Client: The target is a helix-turn-helix domain-containing protein from Terrisporobacter, possibly just one domain of it: MKNNLKALRSKFDFTQQDIADYIGISKTTYQYKEAGEKQFKVNEAKKISELFNMTIDDIFFGEQVIFK

The starting nanobody, numbered sequentially along its chain, is: QVQLQESGGGLVQAGGSLRLSCKASGILVSRLLMTWYRQAPGKERELVALIVVDGETWTVDSVKGRFTISRDNVQNTVYLEMNNLKPEDTAVYYCNAIDTSLGLDYWGQGTQVTVSS

Modelled complex:
Amino acid sequence: MKNNLKALRSKFDFTQQDIADYIGISKTTYQYKEAGEKQFKVNEAKKISELFNMTIDDIFFGEQVIFK
Amino acid sequence: QVQLQESGGGLVQAGGSLRLSCKASGILVSRLLMTWYRQAPGKERELVALIVVDGETWTVDSVKGRFTISRDNVQNTVYLEMNNLKPEDTAVYYCNAIDTSLGLDYWGQGTQVTVSS
């Protein structure tokens, strides 16, 4: 299931390493989770929610957001 | 009109300290994700520090323990307090504000920090 995390990260000039470091996981693990191949833990999703000031629903389960 | 204006940069010797300021208008620093980036000559711009809407702060490992981000909601200003500066901290430092609800971000003009050995 596609989520909005890649779009948010790319729009605001965060690298995958930046977000991985922020939530405390390896870049490789982050890449799998961003791609939807692994799930984020609850504490990781909460940190991402706080980072972007968006609900977990909007980031991970909401309508796809397209930025230009 | 949104504007971010950085100040406080300059020339400092290694081991010294500086405090950068980012004065905002047209937005409230308390309501947006506020970040500091830096760009050294010949390098890509890199994230340095951030403060989220709820007030939690974070800094990259290379400056952890040396740099502190904070904000003053009355003055509508974000700060980057830089201690124990090293020549590798030499860069133009940029303030950035991110409004994820509108899909917009705002950048300041940058302030030069030069650390001599």
């Amino acid at each position: 299931m596609k989520n909005n995390l890649k779009a948010l990260r790319s729009k605001f000039d965060f690298t995958q390493q930046d977000i991985a470091d922020y939530i405390g996981i390896s870049k490789t693990t982050y890449q799998y989770k961003e791609a939807g191949e692994k799930q984020f833990k609850v504490n990781e999703a909460k940190k991402i929610s706080e980072l972007f000031n968006m609900t977990i629903d909007d980031i991970f389960f909401g309508e796809q957001v397209i930025f230009k | 009109q949104v504007q971010l204006q950085e100040s406080g940069g300059g020339l400092v010797q290694a081991g010294g300290s500086l405090r950068l300021s980012c004065k905002a208008s047209g937005i409230l620093v308390s309501r947006l994700l506020m970040t500091w980036y830096r760009q050294a000559p010949g390098k890509e711009r890199e994230l340095v520090a951030l403060i989220v809407v709820d007030g939690e702060t974070w800094t990259v490992d290379s400056v952890k323990g040396r740099f502190t981000i904070s904000r003053d909601n009355v003055q509508n200003t974000v700060y980057l307090e830089m201690n124990n500066l090293k020549p590798e901290d030499t860069a133009v430092y940029y303030c950035n504000a991110i409004d994820t609800s509108l899909g917009l971000d705002y950048w300041g003009q940058g302030t030069q920090v030069t650390v001599s050995s």

Consultant: All structures and effects on binding here are predictions, so they may be mistaken.

Client: What does T100A do in the nanobody's CDR3?

Consultant: Predicted binding is much stronger, and the swap is kept. T100 lies against the target's F12, F52 and M54 and hydrogen-bonds to the F52 backbone. Alanine gives up that bond but keeps those neighbors, so this greasy patch probably suits a small, nonpolar side chain.

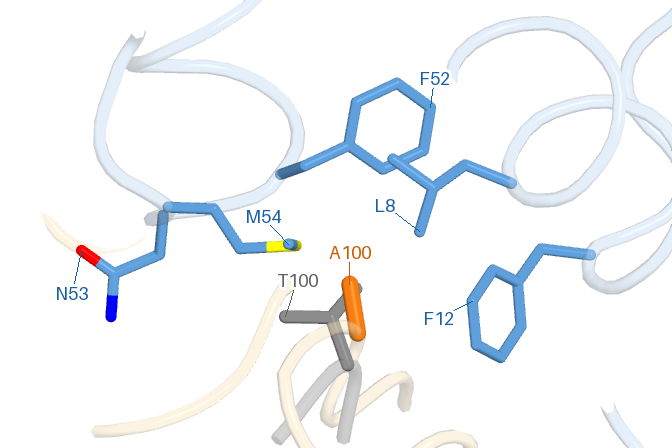
T100A beside target F12, F52 and M54, with the old side chain gray, the new one orange and target residues blue. Each close-up shows one of several predicted models, with close polar atoms joined by dashes; a bond that most other predictions lack is treated as absent in the text.

Client: How about L50E/G103I?

Consultant: That ranks far below the best design so far. L50, in CDR2, rests on the target's F14 and L51, while G103, in CDR3, grazes its K11, F12 and F67. The variant has no reliable modelled placement. Burying a charge against F14 and L51 is a plausible cost, though the swaps aren't separated.

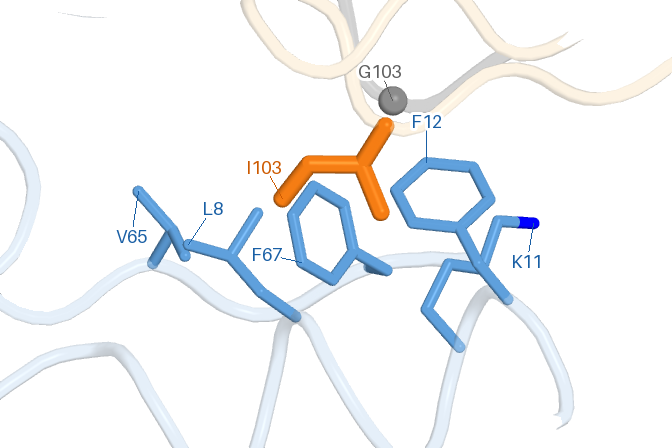
G103I overlaid on the earlier pose, near target K11, F12 and F67.

Client: And I98A/A100L, both in CDR3?

Consultant: This variant is expected to be a weaker binder. Shortening I98 keeps the target's F12 but loses its F14, as does the binder's L33. Leucine at 100 leaves the target's F52 and M54 for L8, K11 and F67, still touching F12. It may be too big for alanine's niche, and the lost F14 contacts may hurt too.

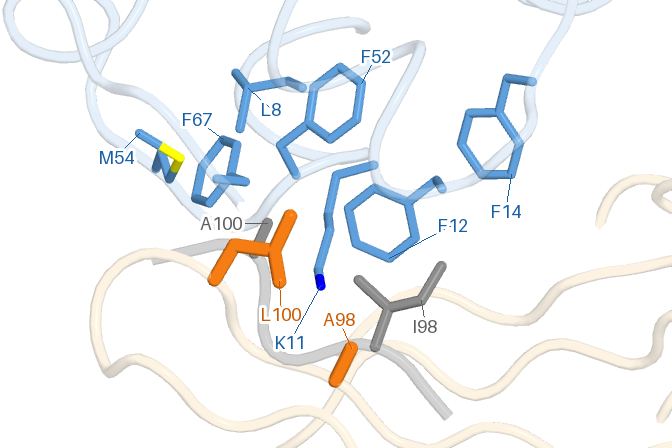
I98A/A100L with target L8, K11, F12, F14, F52, M54 and F67.

Client: What happens with S101D/L104R?

Consultant: The pair is predicted to destabilize the complex severely. In the best design so far, S101 meets the target's M54 and L104 brushes its F12. The variant can't be placed with confidence, so I can only suggest that charges are unwelcome beside these nonpolar residues.

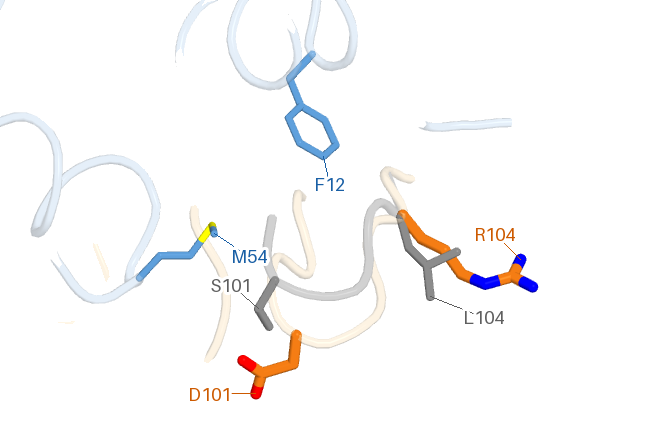
S101D/L104R overlaid on the earlier pose, with target F12 and M54.

Client: What about A100L/L104T?

Consultant: Predicted binding is far weaker, with no dependable structure to inspect. Leucine again replaces the alanine facing the target's F12, F52 and M54, and threonine replaces a leucine at the edge of F12. Crowding at 100 would fit both steps containing A100L, but neither tests it alone.

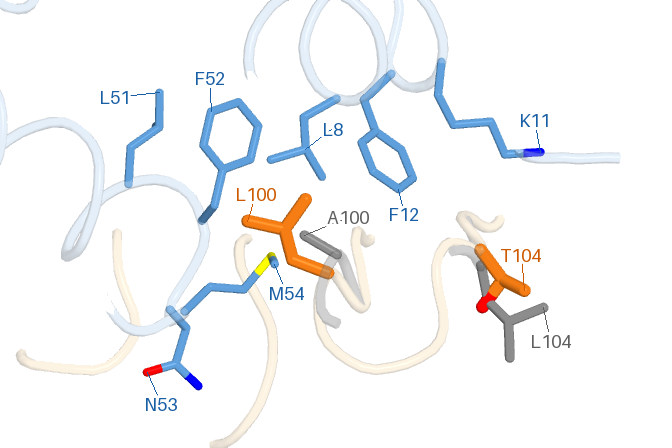
A100L/L104T overlaid on the earlier pose, near target F12, F52 and M54.

Client: Where does I98T/G103S land?

Consultant: It ranks much lower, and its position on the target is uncertain. I98 spans the target's F12 and F14 rings, and threonine is shorter and more polar, so it probably covers them poorly. Serine at 103, where glycine makes only glancing contact, could also contribute.

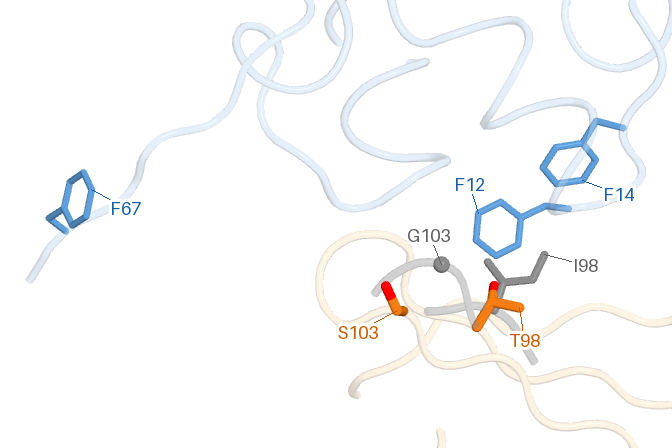
I98T/G103S with target F12, F14 and F67.

Client: What does W58Y do in CDR2?

Consultant: It is predicted to stabilize the complex, so it joins T100A. Tryptophan lies against the target's D21 and Y22. Tyrosine keeps both and adds contact and a hydrogen bond with its D18, suggesting that a ring bearing a hydroxyl suits this acidic stretch. The binder's V52 and E56 also gain contact with target Y22, and its T35 with F14, while its Y37 lets go of target D13.

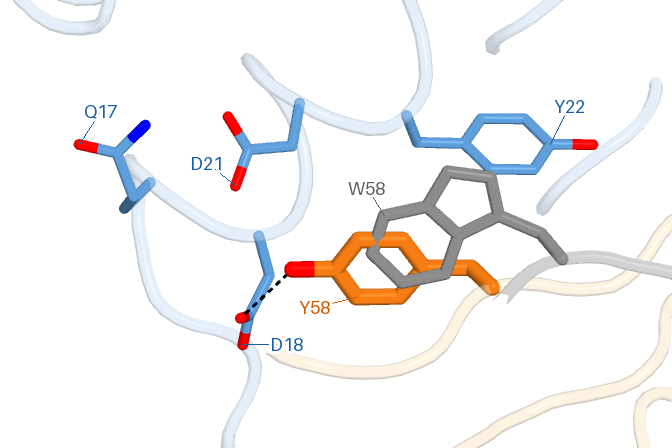
W58Y with target Q17, D18, D21 and Y22.

Client: And E56N/Y58S?

Consultant: Predicted binding is weaker than for the best design so far. E56 has a hydrogen bond to the target's Y22 and a salt bridge to its K47, and asparagine keeps neither, though it removes a like charge near target E50. Serine at 58 still touches Y22 but no longer reaches D18 or D21. Either loss could explain the drop.

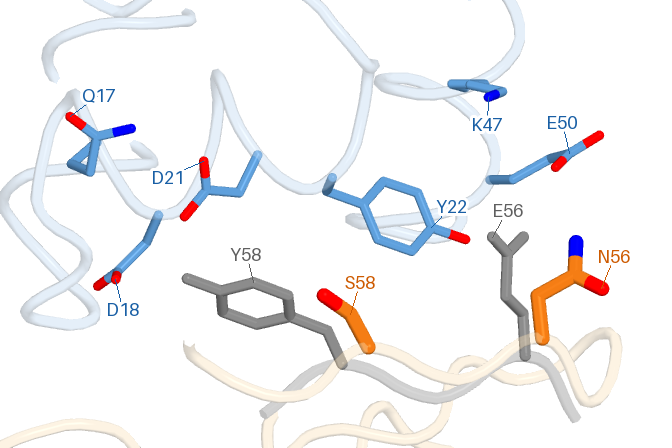
E56N/Y58S with target D18, D21, Y22, K47 and E50.

Client: How does D54E/G103L fare?

Consultant: The design is expected to be a stronger binder, and both swaps carry forward. D54, in CDR2, sits close to the target's negatively charged E50, which the longer glutamate only skims. Leucine at 103 adds light contact with target L8 and I66 to glycine's K11, F12 and F67. The binder's Y58 gains a hydrogen bond to target D21, while its S101 loses its hold on M54. Eased repulsion or extra nonpolar contact might help, but the credit can't be divided.

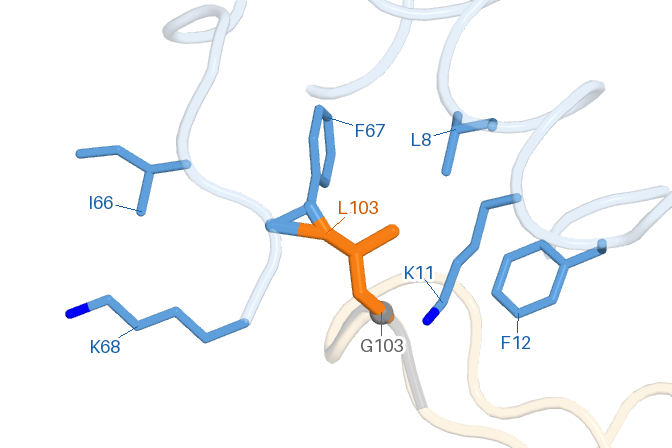
G103L with target L8, K11, F12, I66 and F67.

Client: What comes of L104I/D105N in CDR3?

Consultant: The ranking is essentially unchanged, so neither is adopted. Position 104 still brushes the target's F12, and 105 still leans on it, which suggests the charge at 105 isn't essential. The binder's T35 loses target F14, and its Y58 the bond to D21, without evident cost.

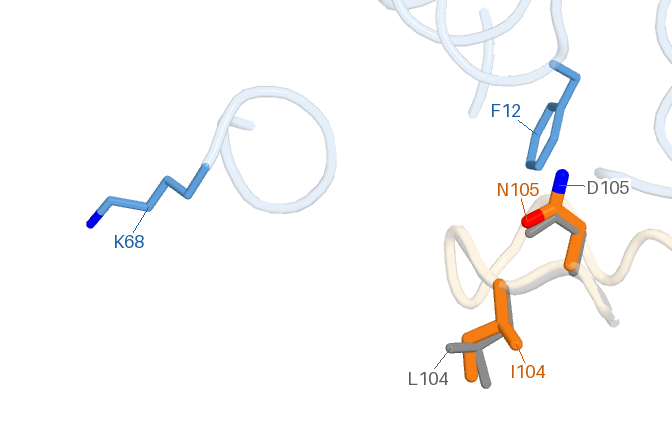
L104I/D105N with target F12 and K68.

Client: And L50W/V52I in CDR2?

Consultant: Predicted binding is stronger, and this becomes the best design so far. Tryptophan keeps leucine's contacts with the target's F14 and L51 and extends to its D18 and Y22. Isoleucine at 52 stays on L51 and trades Y22 for E50. The larger side chains probably fill this largely nonpolar surface better, even though the binder's E54 now sits close to target E50. Neither swap is tested alone.

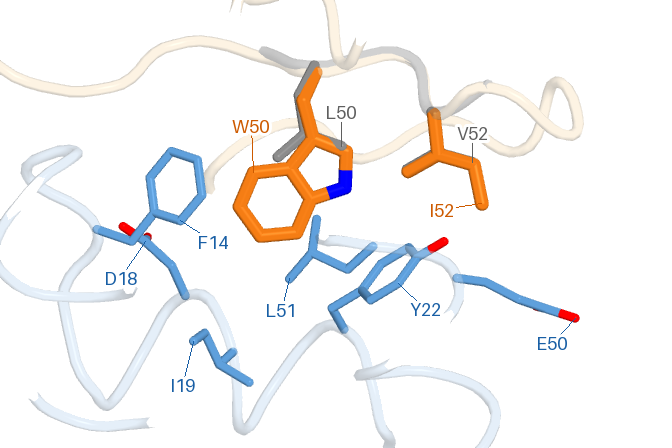
L50W/V52I with target F14, D18, Y22, E50 and L51.

Client: What about R31K in CDR1?

Consultant: It ranks about level, and R31 stays. Both side chains are positive and only graze the target's N53, so little changes at the interface.

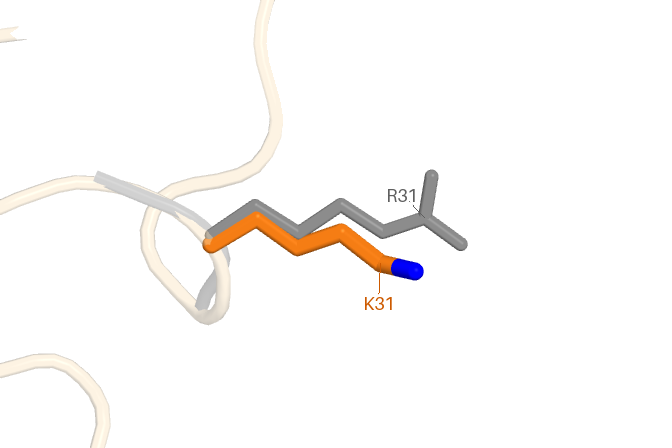
R31K, with no target residue near enough to be drawn.

Client: How does L33A/L103R turn out?

Consultant: This step is predicted to destabilize the complex greatly. L33, in CDR1, covers the target's F14 and L51, whereas alanine scarcely reaches L51. L103, by now resting on target V65 and I66, gives way to an arginine against F67. The binder shifts, its T35 losing target F14 and its V53 losing N53. Stripping nonpolar contact from both sites is a likely cause.

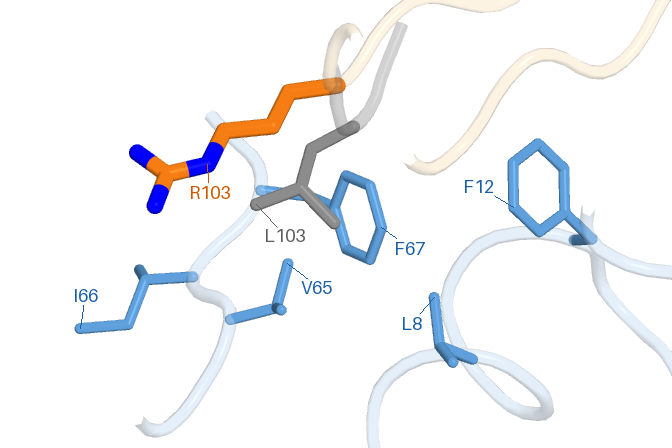
L103R with target V65, I66 and F67.

Client: And T35R/L103F?

Consultant: Expect a much weaker binder. Arginine at 35 keeps threonine's contact with the target's F14 and adds a hydrogen bond to the F12 backbone. Phenylalanine at 103 leaves target V65 and I66 for A7, L8, K11 and F67. Meanwhile, the binder's L47 loses target F14 and its Y58 loses D18. The added bulk may pry these established contacts apart.

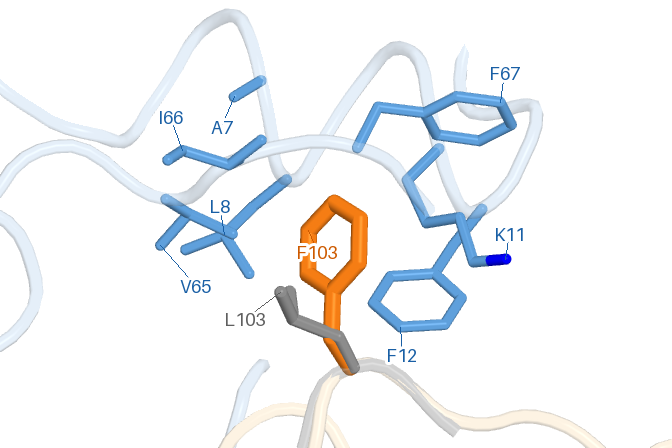
L103F with target A7, L8, K11, V65, I66 and F67.

Client: What does E54Y do?

Consultant: Predicted binding is about the same, so E54 remains. Tyrosine keeps contact with the target's E50, removes the like-charge pairing and hydrogen-bonds to its N53, but the binder's A100 loses target M54. These effects may cancel, or position 54 may matter little.

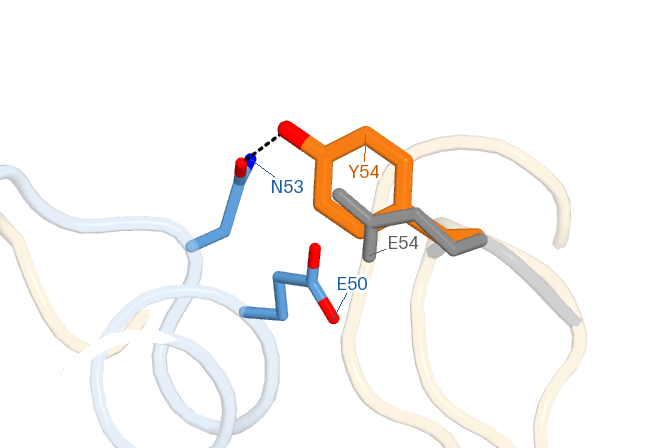
E54Y with target E50 and N53.

Client: What about I52V/S101K?

Consultant: It ranks far lower and has no trustworthy modelled arrangement. I52 rests on the target's E50 and L51, and S101 is just within reach of its M54. Valine at 52 works in earlier designs, so I suspect the lysine, especially as aspartate at 101 also accompanies a steep drop. Neither charge is tested alone.

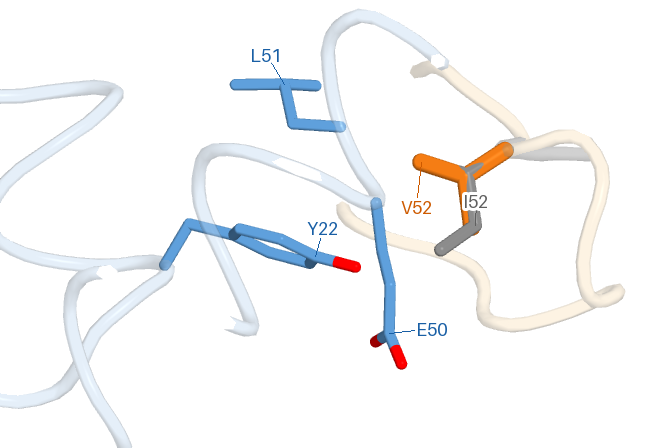
I52V overlaid on the earlier pose, with target Y22, E50 and L51.

Client: Which design is best overall?

Consultant: The one carrying L50W/V52I/D54E/W58Y/A100 in place of T100, together with G103L, ranks far above the start and has a confidently predicted interface: QVQLQESGGGLVQAGGSLRLSCKASGILVSRLLMTWYRQAPGKERELVAWIIVEGETYTVDSVKGRFTISRDNVQNTVYLEMNNLKPEDTAVYYCNAIDASLLLDYWGQGTQVTVSS

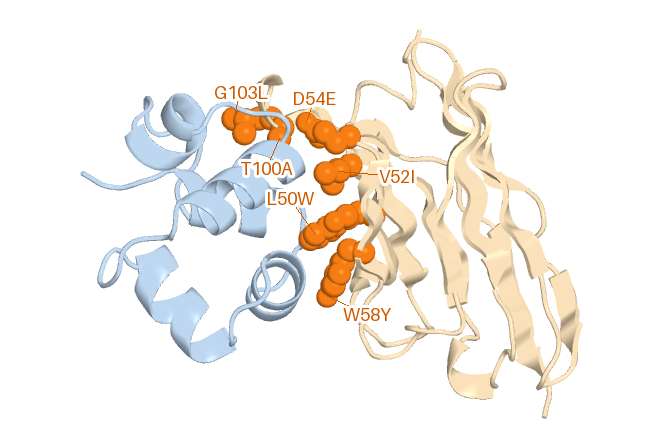
The final complex, with the target pale blue, the binder pale orange and side chains that differ from the start as orange spheres.

Client: So what does this target want from a binder?

Consultant: The predictions favor nonpolar cover over the target's F12, F14 and L51, supplied by the binder's L33, L47, W50, I52 and I98. They favor a small alanine at 100 against target F52 and M54, and leucine at 103 beside V65 and I66. On the polar side, they favor tyrosine at 58, bonding to target D18 and D21, and keeping E56 by Y22 and K47. In the framework, Y37 bonds to the target's F12 backbone and R45 pairs with its D13. Binder positions 31, 54 and 105 tolerate the swaps tried.

They disfavor shrinking 33, 58 or 98, bulk at 35 or 100, arginine or phenylalanine at 103, and charges at 50, 101 or 104. Those warnings all come from paired swaps, so each is tentative.